# Mutations in a minibinder against Streptomyces OsmC

The target is the osmotically inducible protein OsmC from Streptomyces.

Target sequence: MARGTGERERSMSTGERTLYTTTAVSLRDPDRVRVGEEGHRELFVVGPDASETLFDEPAWNPEQMYAAAVASCLHQALALVASEVGVDTHGSRVKAVVSLEHTGPLRYSFSTTVSVDLPGVEPRRRDEVIAEALRSCPMGQGMEVKATP

Starting binder sequence: SDNTMTITLTANFDMESEDDYRELHEKMASAMLSVFAQFEADGKPINSYETFAEAMKGVLEAFMKIFEEFNKRKQ

Predicted structure:
């Protein structure tokens, strides 16, 4: 029913295709969650620009909700872990890009790329707090997880 | 940016038709709405980042179970 605002991309030379992509970004200061690509029409679900009727209508598709859920859950966990070890998360953001891909004749892939930006945090410490935060999130269990600093 | 860490999460499904994908979508939408309905029933308006994140944790838990079920369909 609901439509995603993500991009569509097609590869002509392989058996792999991106059928649908959507993006969610969790931001701090102020706290907000945005669904949609930057520079395009965006939907704010929480924060100063949020629509009061967002949750009264089933306009969201599951991929958009999944992207928002991944970004916000991880960002909240990150804030808690960082607080425990004295890391400042001011200006941090978590971006989740969710794609449905066709990877073979009868094979579909539902994949998420999460980018965590912690400005001013030393890379080793950044990686440590992000890893700890991910362990406390549901999506950190039962799925293939690959981290690339 | 150089301050960015990237994490990839992948769920792969063996599906026999586009109808299977439609079923996945339906189950995810239903789970999403059930969590929202429970928050409303509990008198917990989703009007702050904290309540939103709490609701989304529940949604994620439900989605992980749905993905696990679909991942097992090769049997």
């Amino acid at each position: 029913m609901a439509r995603g605002t993500g991009e569509r991309e097609r590869s002509m030379s392989t058996g792999e295709r991106t059928l649908y992509t959507t993006t969610a970004v969790s931001l701090r200061d102020p706290d907000r969650v945005r669904v949609g690509e930057e520079g395009h029409r965006e939907l704010f679900v929480v924060g100063p620009d949020a629509s009061e009727t967002l949750f009264d209508e089933p306009a969201w598709n599951p991929e958009q909700m999944y992207a928002a859920a991944v970004a916000s859950c991880l960002h909240q966990a990150l804030a808690l872990v960082a607080s425990e070890v004295g890391v400042d998360t001011h200006g941090s953001r978590v971006k989740a890009v969710v794609s449905l891909e066709h990877t073979g004749p009868l094979r579909y892939s539902f994949s998420t790329t999460v980018s965590v930006d912690l400005p001013g945090v030393e890379p080793r410490r950044r990686d440590e707090v992000i890893a700890e935060a991910l362990r406390s999130c549901p999506m950190g269990q039962g799925m293939e997880v690959k981290a690339t600093p | 940016s150089d301050n960015t860490m990237t994490i990839t999460l992948t769920a792969n499904f063996d599906m026999e038709s586009e109808d299977d994908y439609r079923e996945l979508h339906e189950k995810m939408a239903s789970a999403m709405l059930s969590v929202f309905a429970q928050f409303e029933a509990d008198g917990k308006p989703i009007n702050s980042y904290e309540t939103f994140a709490e609701a989304m944790k529940g949604v994620l838990e439900a989605f992980m179970k749905i993905f696990e079920e679909f991942n097992k369909r090769k049997q």

No experimental measurements are used here; all structures and effects on binding are computational predictions.

## The second helix near target M65

V59L on the target: probable impairment relative to the parent, meaning the best design so far, here the starting binder. In the binder's second helix, V59 only grazes target M65, whereas leucine rests against it. Binder Y49 and F52 lose some packing, so the larger side chain may shift the helix.

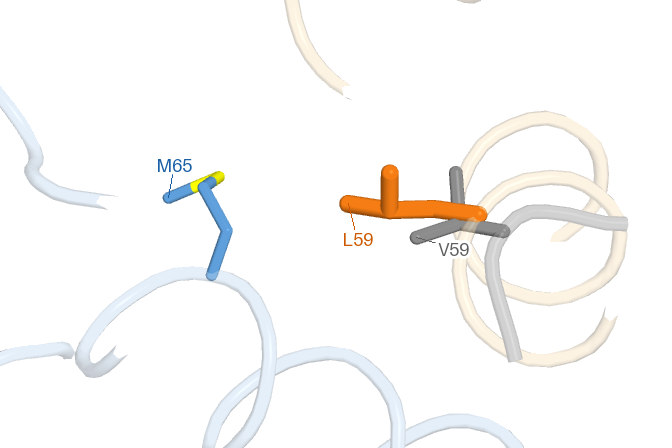
V59L beside target M65, with the old side chain gray, the new one orange and target residues blue. Only one of the repeated predictions is pictured each time, with dashes for its possible hydrogen bonds; the description keeps to bonds found in a majority of the models.

## The strand and first helix

In the A11V/H25K variant, predicted recognition of the target is better, and this becomes the parent. V11, in the binder's strand, keeps the backbone hydrogen bond to target F110. K25, in the first helix, still lies against target P62 but lacks histidine's hydrogen bond to target E63. Valine's preference for strands may help, but the contacts offer no clear explanation and neither mutation is tested alone.

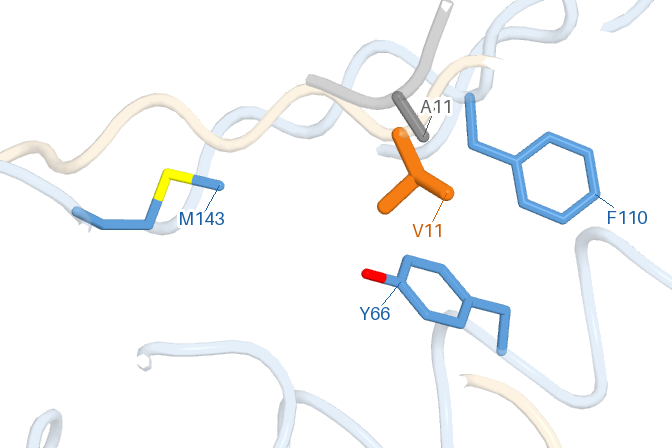
A11V with target Y66, F110 and M143.

Following N12M and F13Y, the modelled complex is far less stable. M12 gains packing on target S109, but Y13 loses phenylalanine's backbone hydrogen bond to target Y108 and its packing on target S109 and F110. Disturbed strand pairing is a plausible cause, though either mutation could be responsible.

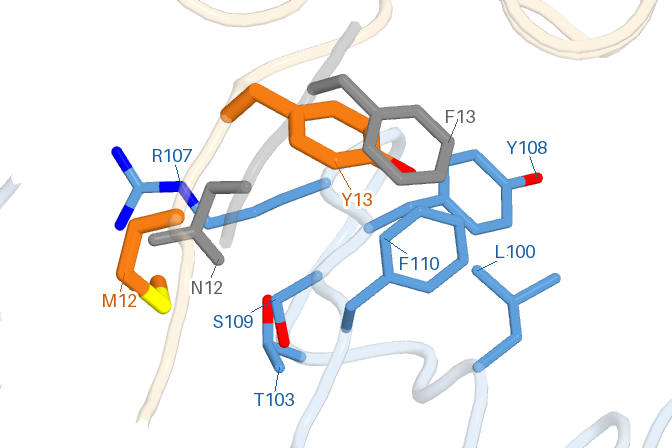
N12M and F13Y near target R107, Y108, S109 and F110.

## The second helix and the loops

Computationally, the binder carrying F67Y binds much less favorably than the parent. F67, in the second helix, sits against the rings of target Y66 and F110, while tyrosine makes no lasting target contact. This aromatic patch probably has no room or polar partner for the added hydroxyl.

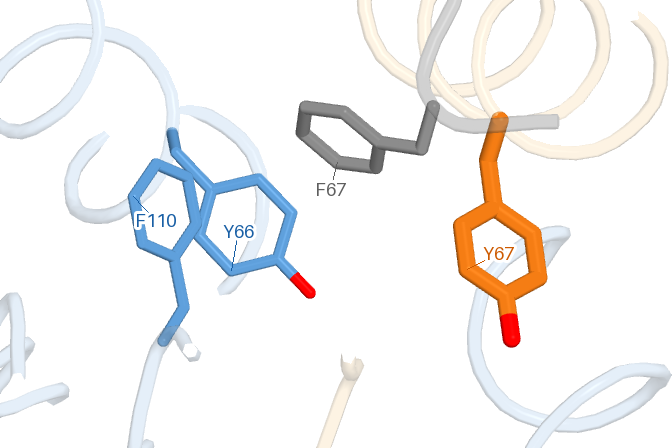
F67Y with target Y66 and F110.

E16S on the target: probably a wash, so the parent stays. In the loop after the binder's strand, both glutamate and serine merely brush target L106, suggesting that the charge contributes little.

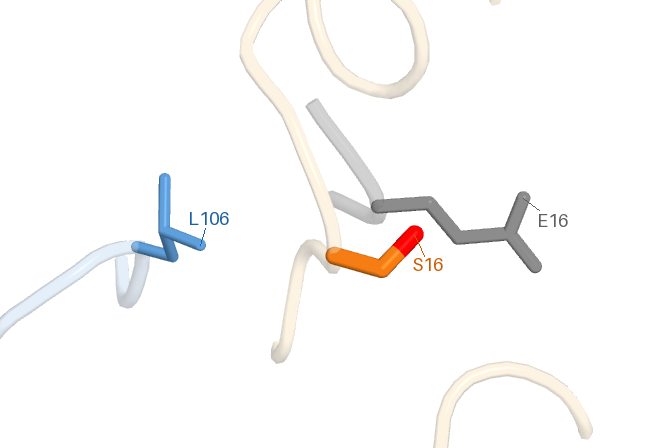
E16S beside target L106.

In the S1Y/L60M variant, predicted recognition is poorer. At the binder's N-terminus, tyrosine loses serine's faint contact with target D117. L60, in the second helix, nestles among target Y66, A69, V70, C73, P138 and M139; methionine keeps these neighbors except C73. Leucine may fit this hydrophobic pocket more closely, although S1Y cannot be excluded as the cause.

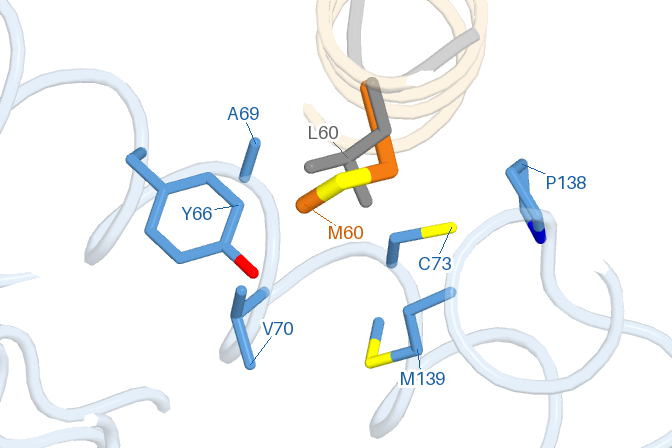
L60M among target Y66, A69, V70, C73, P138 and M139.

Following F36W and L60F, the complex is predicted to be less stable. W36, in the first helix, meets target L54 and F55 just as phenylalanine does. F60 reaches target M143 but, like methionine, gives up target C73. The shared loss hints that the pocket prefers leucine's shape, but this pair does not separate the two mutations.

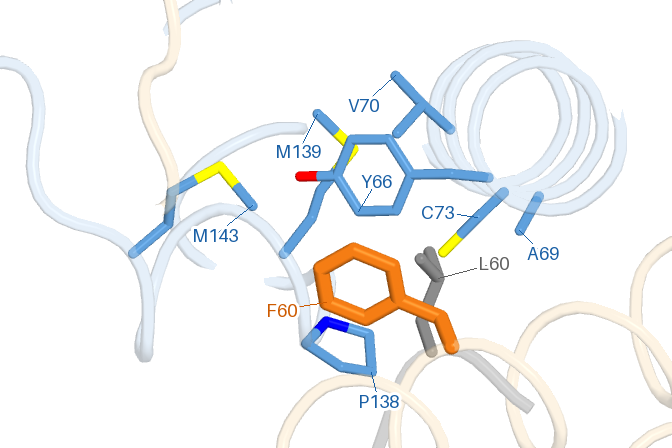
L60F among target Y66, A69, V70, C73, P138, M139 and M143.

Computationally, the binder carrying M56V compares unfavorably with the parent. M56, in the second helix, lies over target A68 and A69; valine trades A68 for target S72, and binder Y49 loses packing on target S26 and S72. A short, beta-branched residue probably covers the alanines less well, and it is also less suited to a helix.

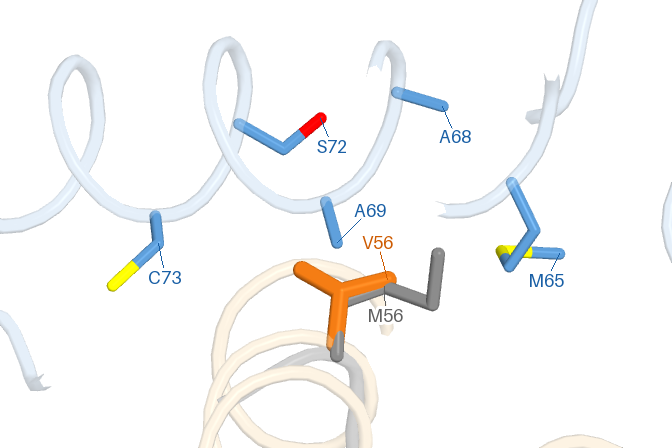
M56V with target A68, A69 and S72.

## Side chains along the paired strand

F13I on the target: probably no real change, and it is not carried forward. Isoleucine preserves the backbone hydrogen bond to target Y108 and the packing on target F110, while giving up packing on target Y108 and S109. In this parent, a strand-favoring hydrophobic residue appears able to replace the ring.

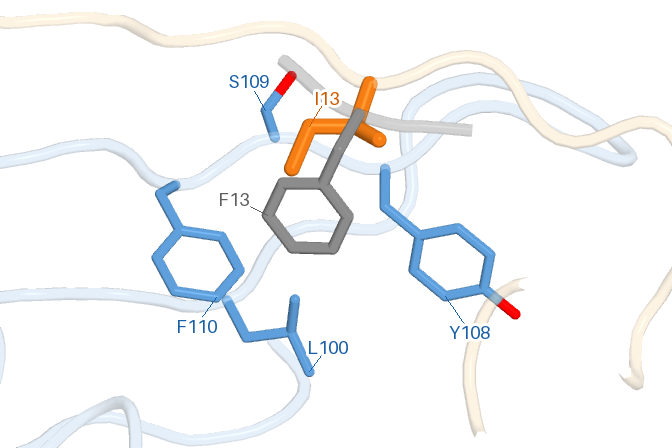
F13I with target L100, Y108, S109 and F110.

In the L9F variant, predicted recognition is better, making it the new parent. Leucine in this strand position packs against target M143. Phenylalanine adds target T112, V114 and M139 while keeping the backbone hydrogen bond to T112, and binder V11 now touches target F110. The larger side chain seems to fill hydrophobic space between the target's strand and its methionines.

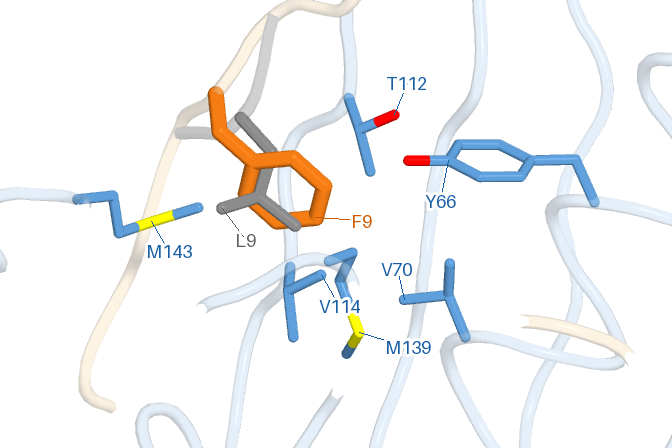
L9F with target T112, V114, M139 and M143.

Following F13L, the modelled complex is less stable. In the current parent, F13 contacts target L100, Y108, S109 and F110. Leucine holds the backbone hydrogen bond but lets go of L100 and S109, and binder V11 loses target F110. Since isoleucine is tolerated in the earlier parent, the cost may reflect leucine's shape or the changed background, beyond simple loss of the ring.

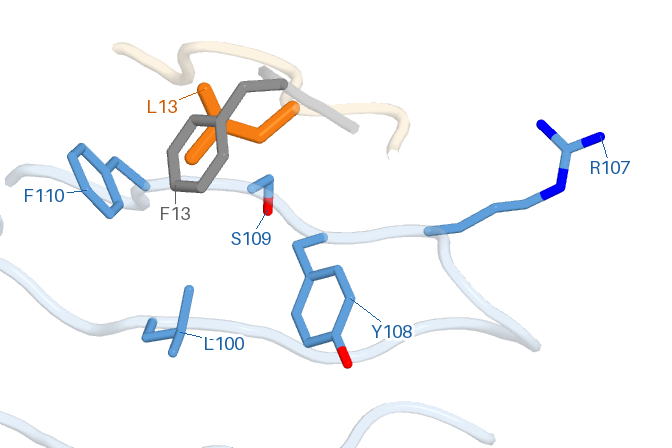
F13L with target L100, Y108, S109 and F110.

## The helical face and its rim

Computationally, the binder carrying M56Q binds far less favorably than the parent. Glutamine keeps target A69 but, like valine, loses target A68. Its length is close to methionine's, so the larger penalty probably comes from placing a polar amide against a nonpolar surface.

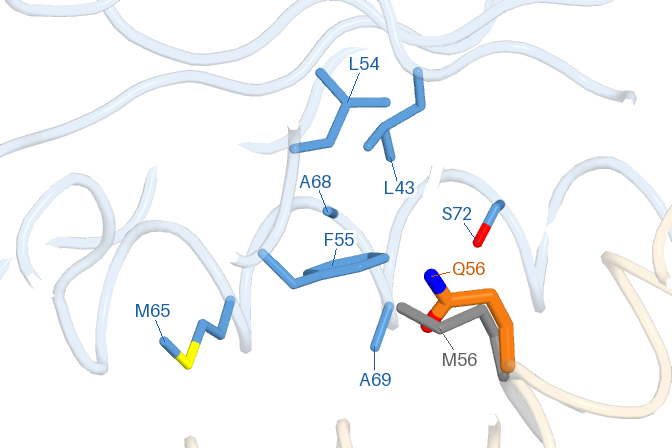
M56Q with target M65, A68, A69 and S72.

E18A with A53Q on the target: a probable wash, leaving the parent unchanged. Position 18, in the first helix, stays clear of the target with either residue. In the second helix, Q53 retains alanine's packing on target S72 and Q76 and adds hydrogen bonds to target S26 and S72. These bonds may only repay the cost of displacing water from polar groups.

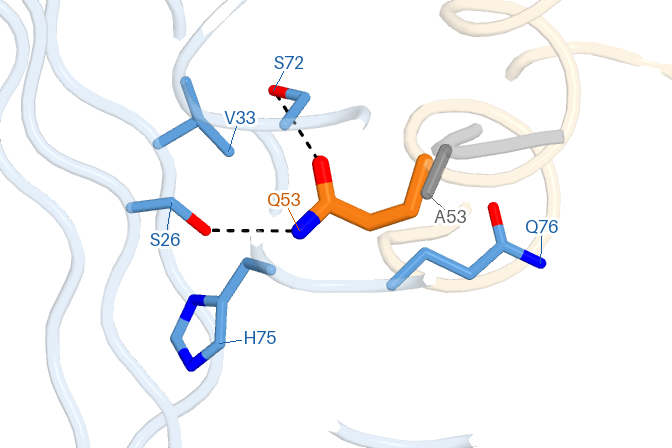
A53Q with target S26, S72 and Q76.

In the F36W variant, predicted recognition is intact but no better, and the parent is retained. Tryptophan keeps target F55 and adds target L54, which F36 does not pack against in this parent. This tolerance points to L60F as the likelier liability in the earlier pair, although the parents differ.

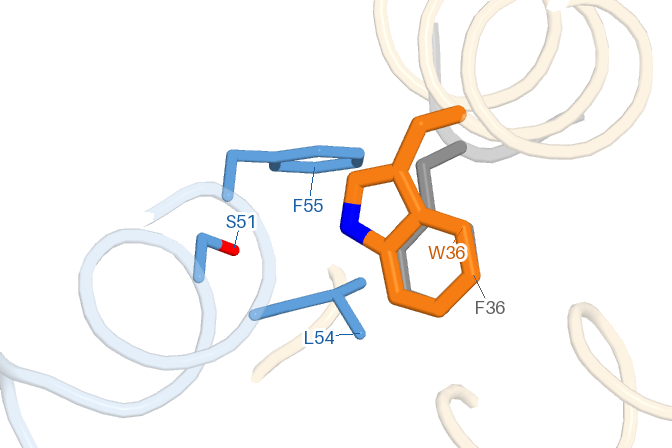
F36W with target L54 and F55.

Following D14R and Y49F, the modelled complex is about equally stable, and neither is kept. In the strand, R14 replaces the salt bridge to target R107 with a nearby like charge, but packs on target L106. In the second helix, F49 loses tyrosine's hydrogen bond to target S26 and shifts from target V33 and S72 toward R28, H75 and Q76, staying on D31. Neither polar interaction appears essential, though new packing may offset the losses.

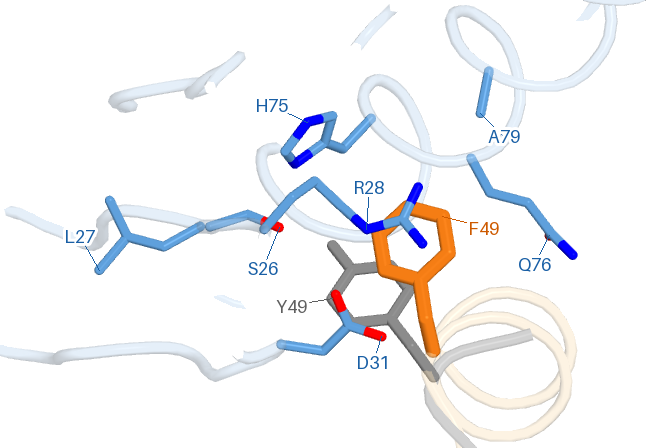
Y49F with target S26, R28, D31, H75 and Q76.

## The strand from position 8 to 14

Computationally, the binder carrying T8K and F13L compares unfavorably with the parent. Lysine settles against target T113, which threonine only skims. L13 again loses target L100 and S109, and binder V11 loses target F110. The result resembles F13L alone, so T8K shows no sign of compensating.

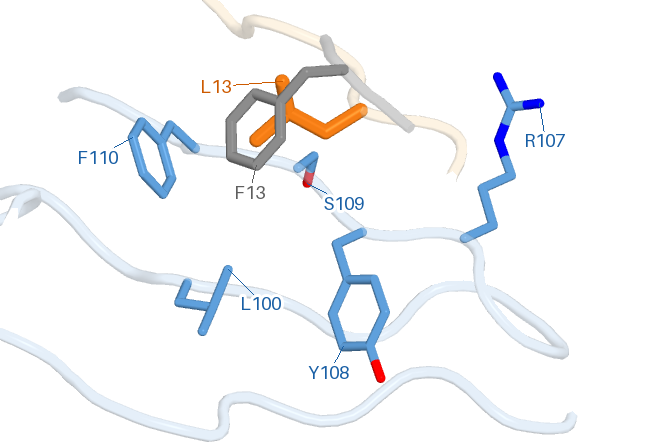
F13L with target L100, R107, Y108, S109 and F110.

F9M with D14V on the target: probably neutral, and the parent stands. M9 reproduces phenylalanine's backbone hydrogen bond and its packing on target T112, V114, M139 and M143, suggesting that reach matters more here than aromaticity. V14 exchanges the salt bridge with target R107 for packing on target L106, a further sign that this charge pair is replaceable.

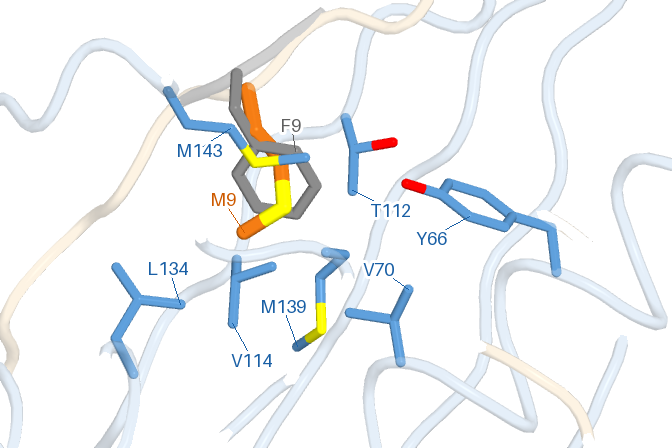
F9M with target T112, V114, M139 and M143.

## What the target favors

The best design carries L9F, A11V and H25K and is predicted to bind far better than the starting binder, with a confidently modelled interface.

Final binder sequence: SDNTMTITFTVNFDMESEDDYRELKEKMASAMLSVFAQFEADGKPINSYETFAEAMKGVLEAFMKIFEEFNKRKQ

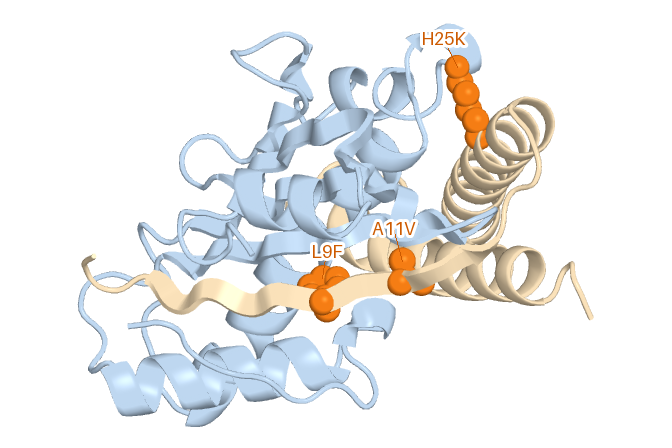
The final complex, with the target pale blue, the binder pale orange and side chains that differ from the start as orange spheres.

The predictions favor a binder strand whose backbone pairs with the target from L106 to V116. Binder position 9 needs a hydrophobic side chain that reaches target V114, M139 and M143, such as phenylalanine or, apparently, methionine. At binder position 13, phenylalanine is the safest choice: isoleucine is tolerated in an earlier parent, while leucine and the variant containing tyrosine fare worse. V11 and K25 are supported only as a pair.

In the binder's second helix, the predictions favor M56 over target A68 and A69, L60 in the pocket around target C73, and F67 against target Y66 and F110. They argue most strongly against polar groups at binder positions 56 and 67, and also against shortening 56 or enlarging 59. Binder positions 14, 16, 18, 36, 49 and 53 accept the substitutions tried, mostly in pairs, but extra hydrogen bonds or bulk there bring no predicted gain.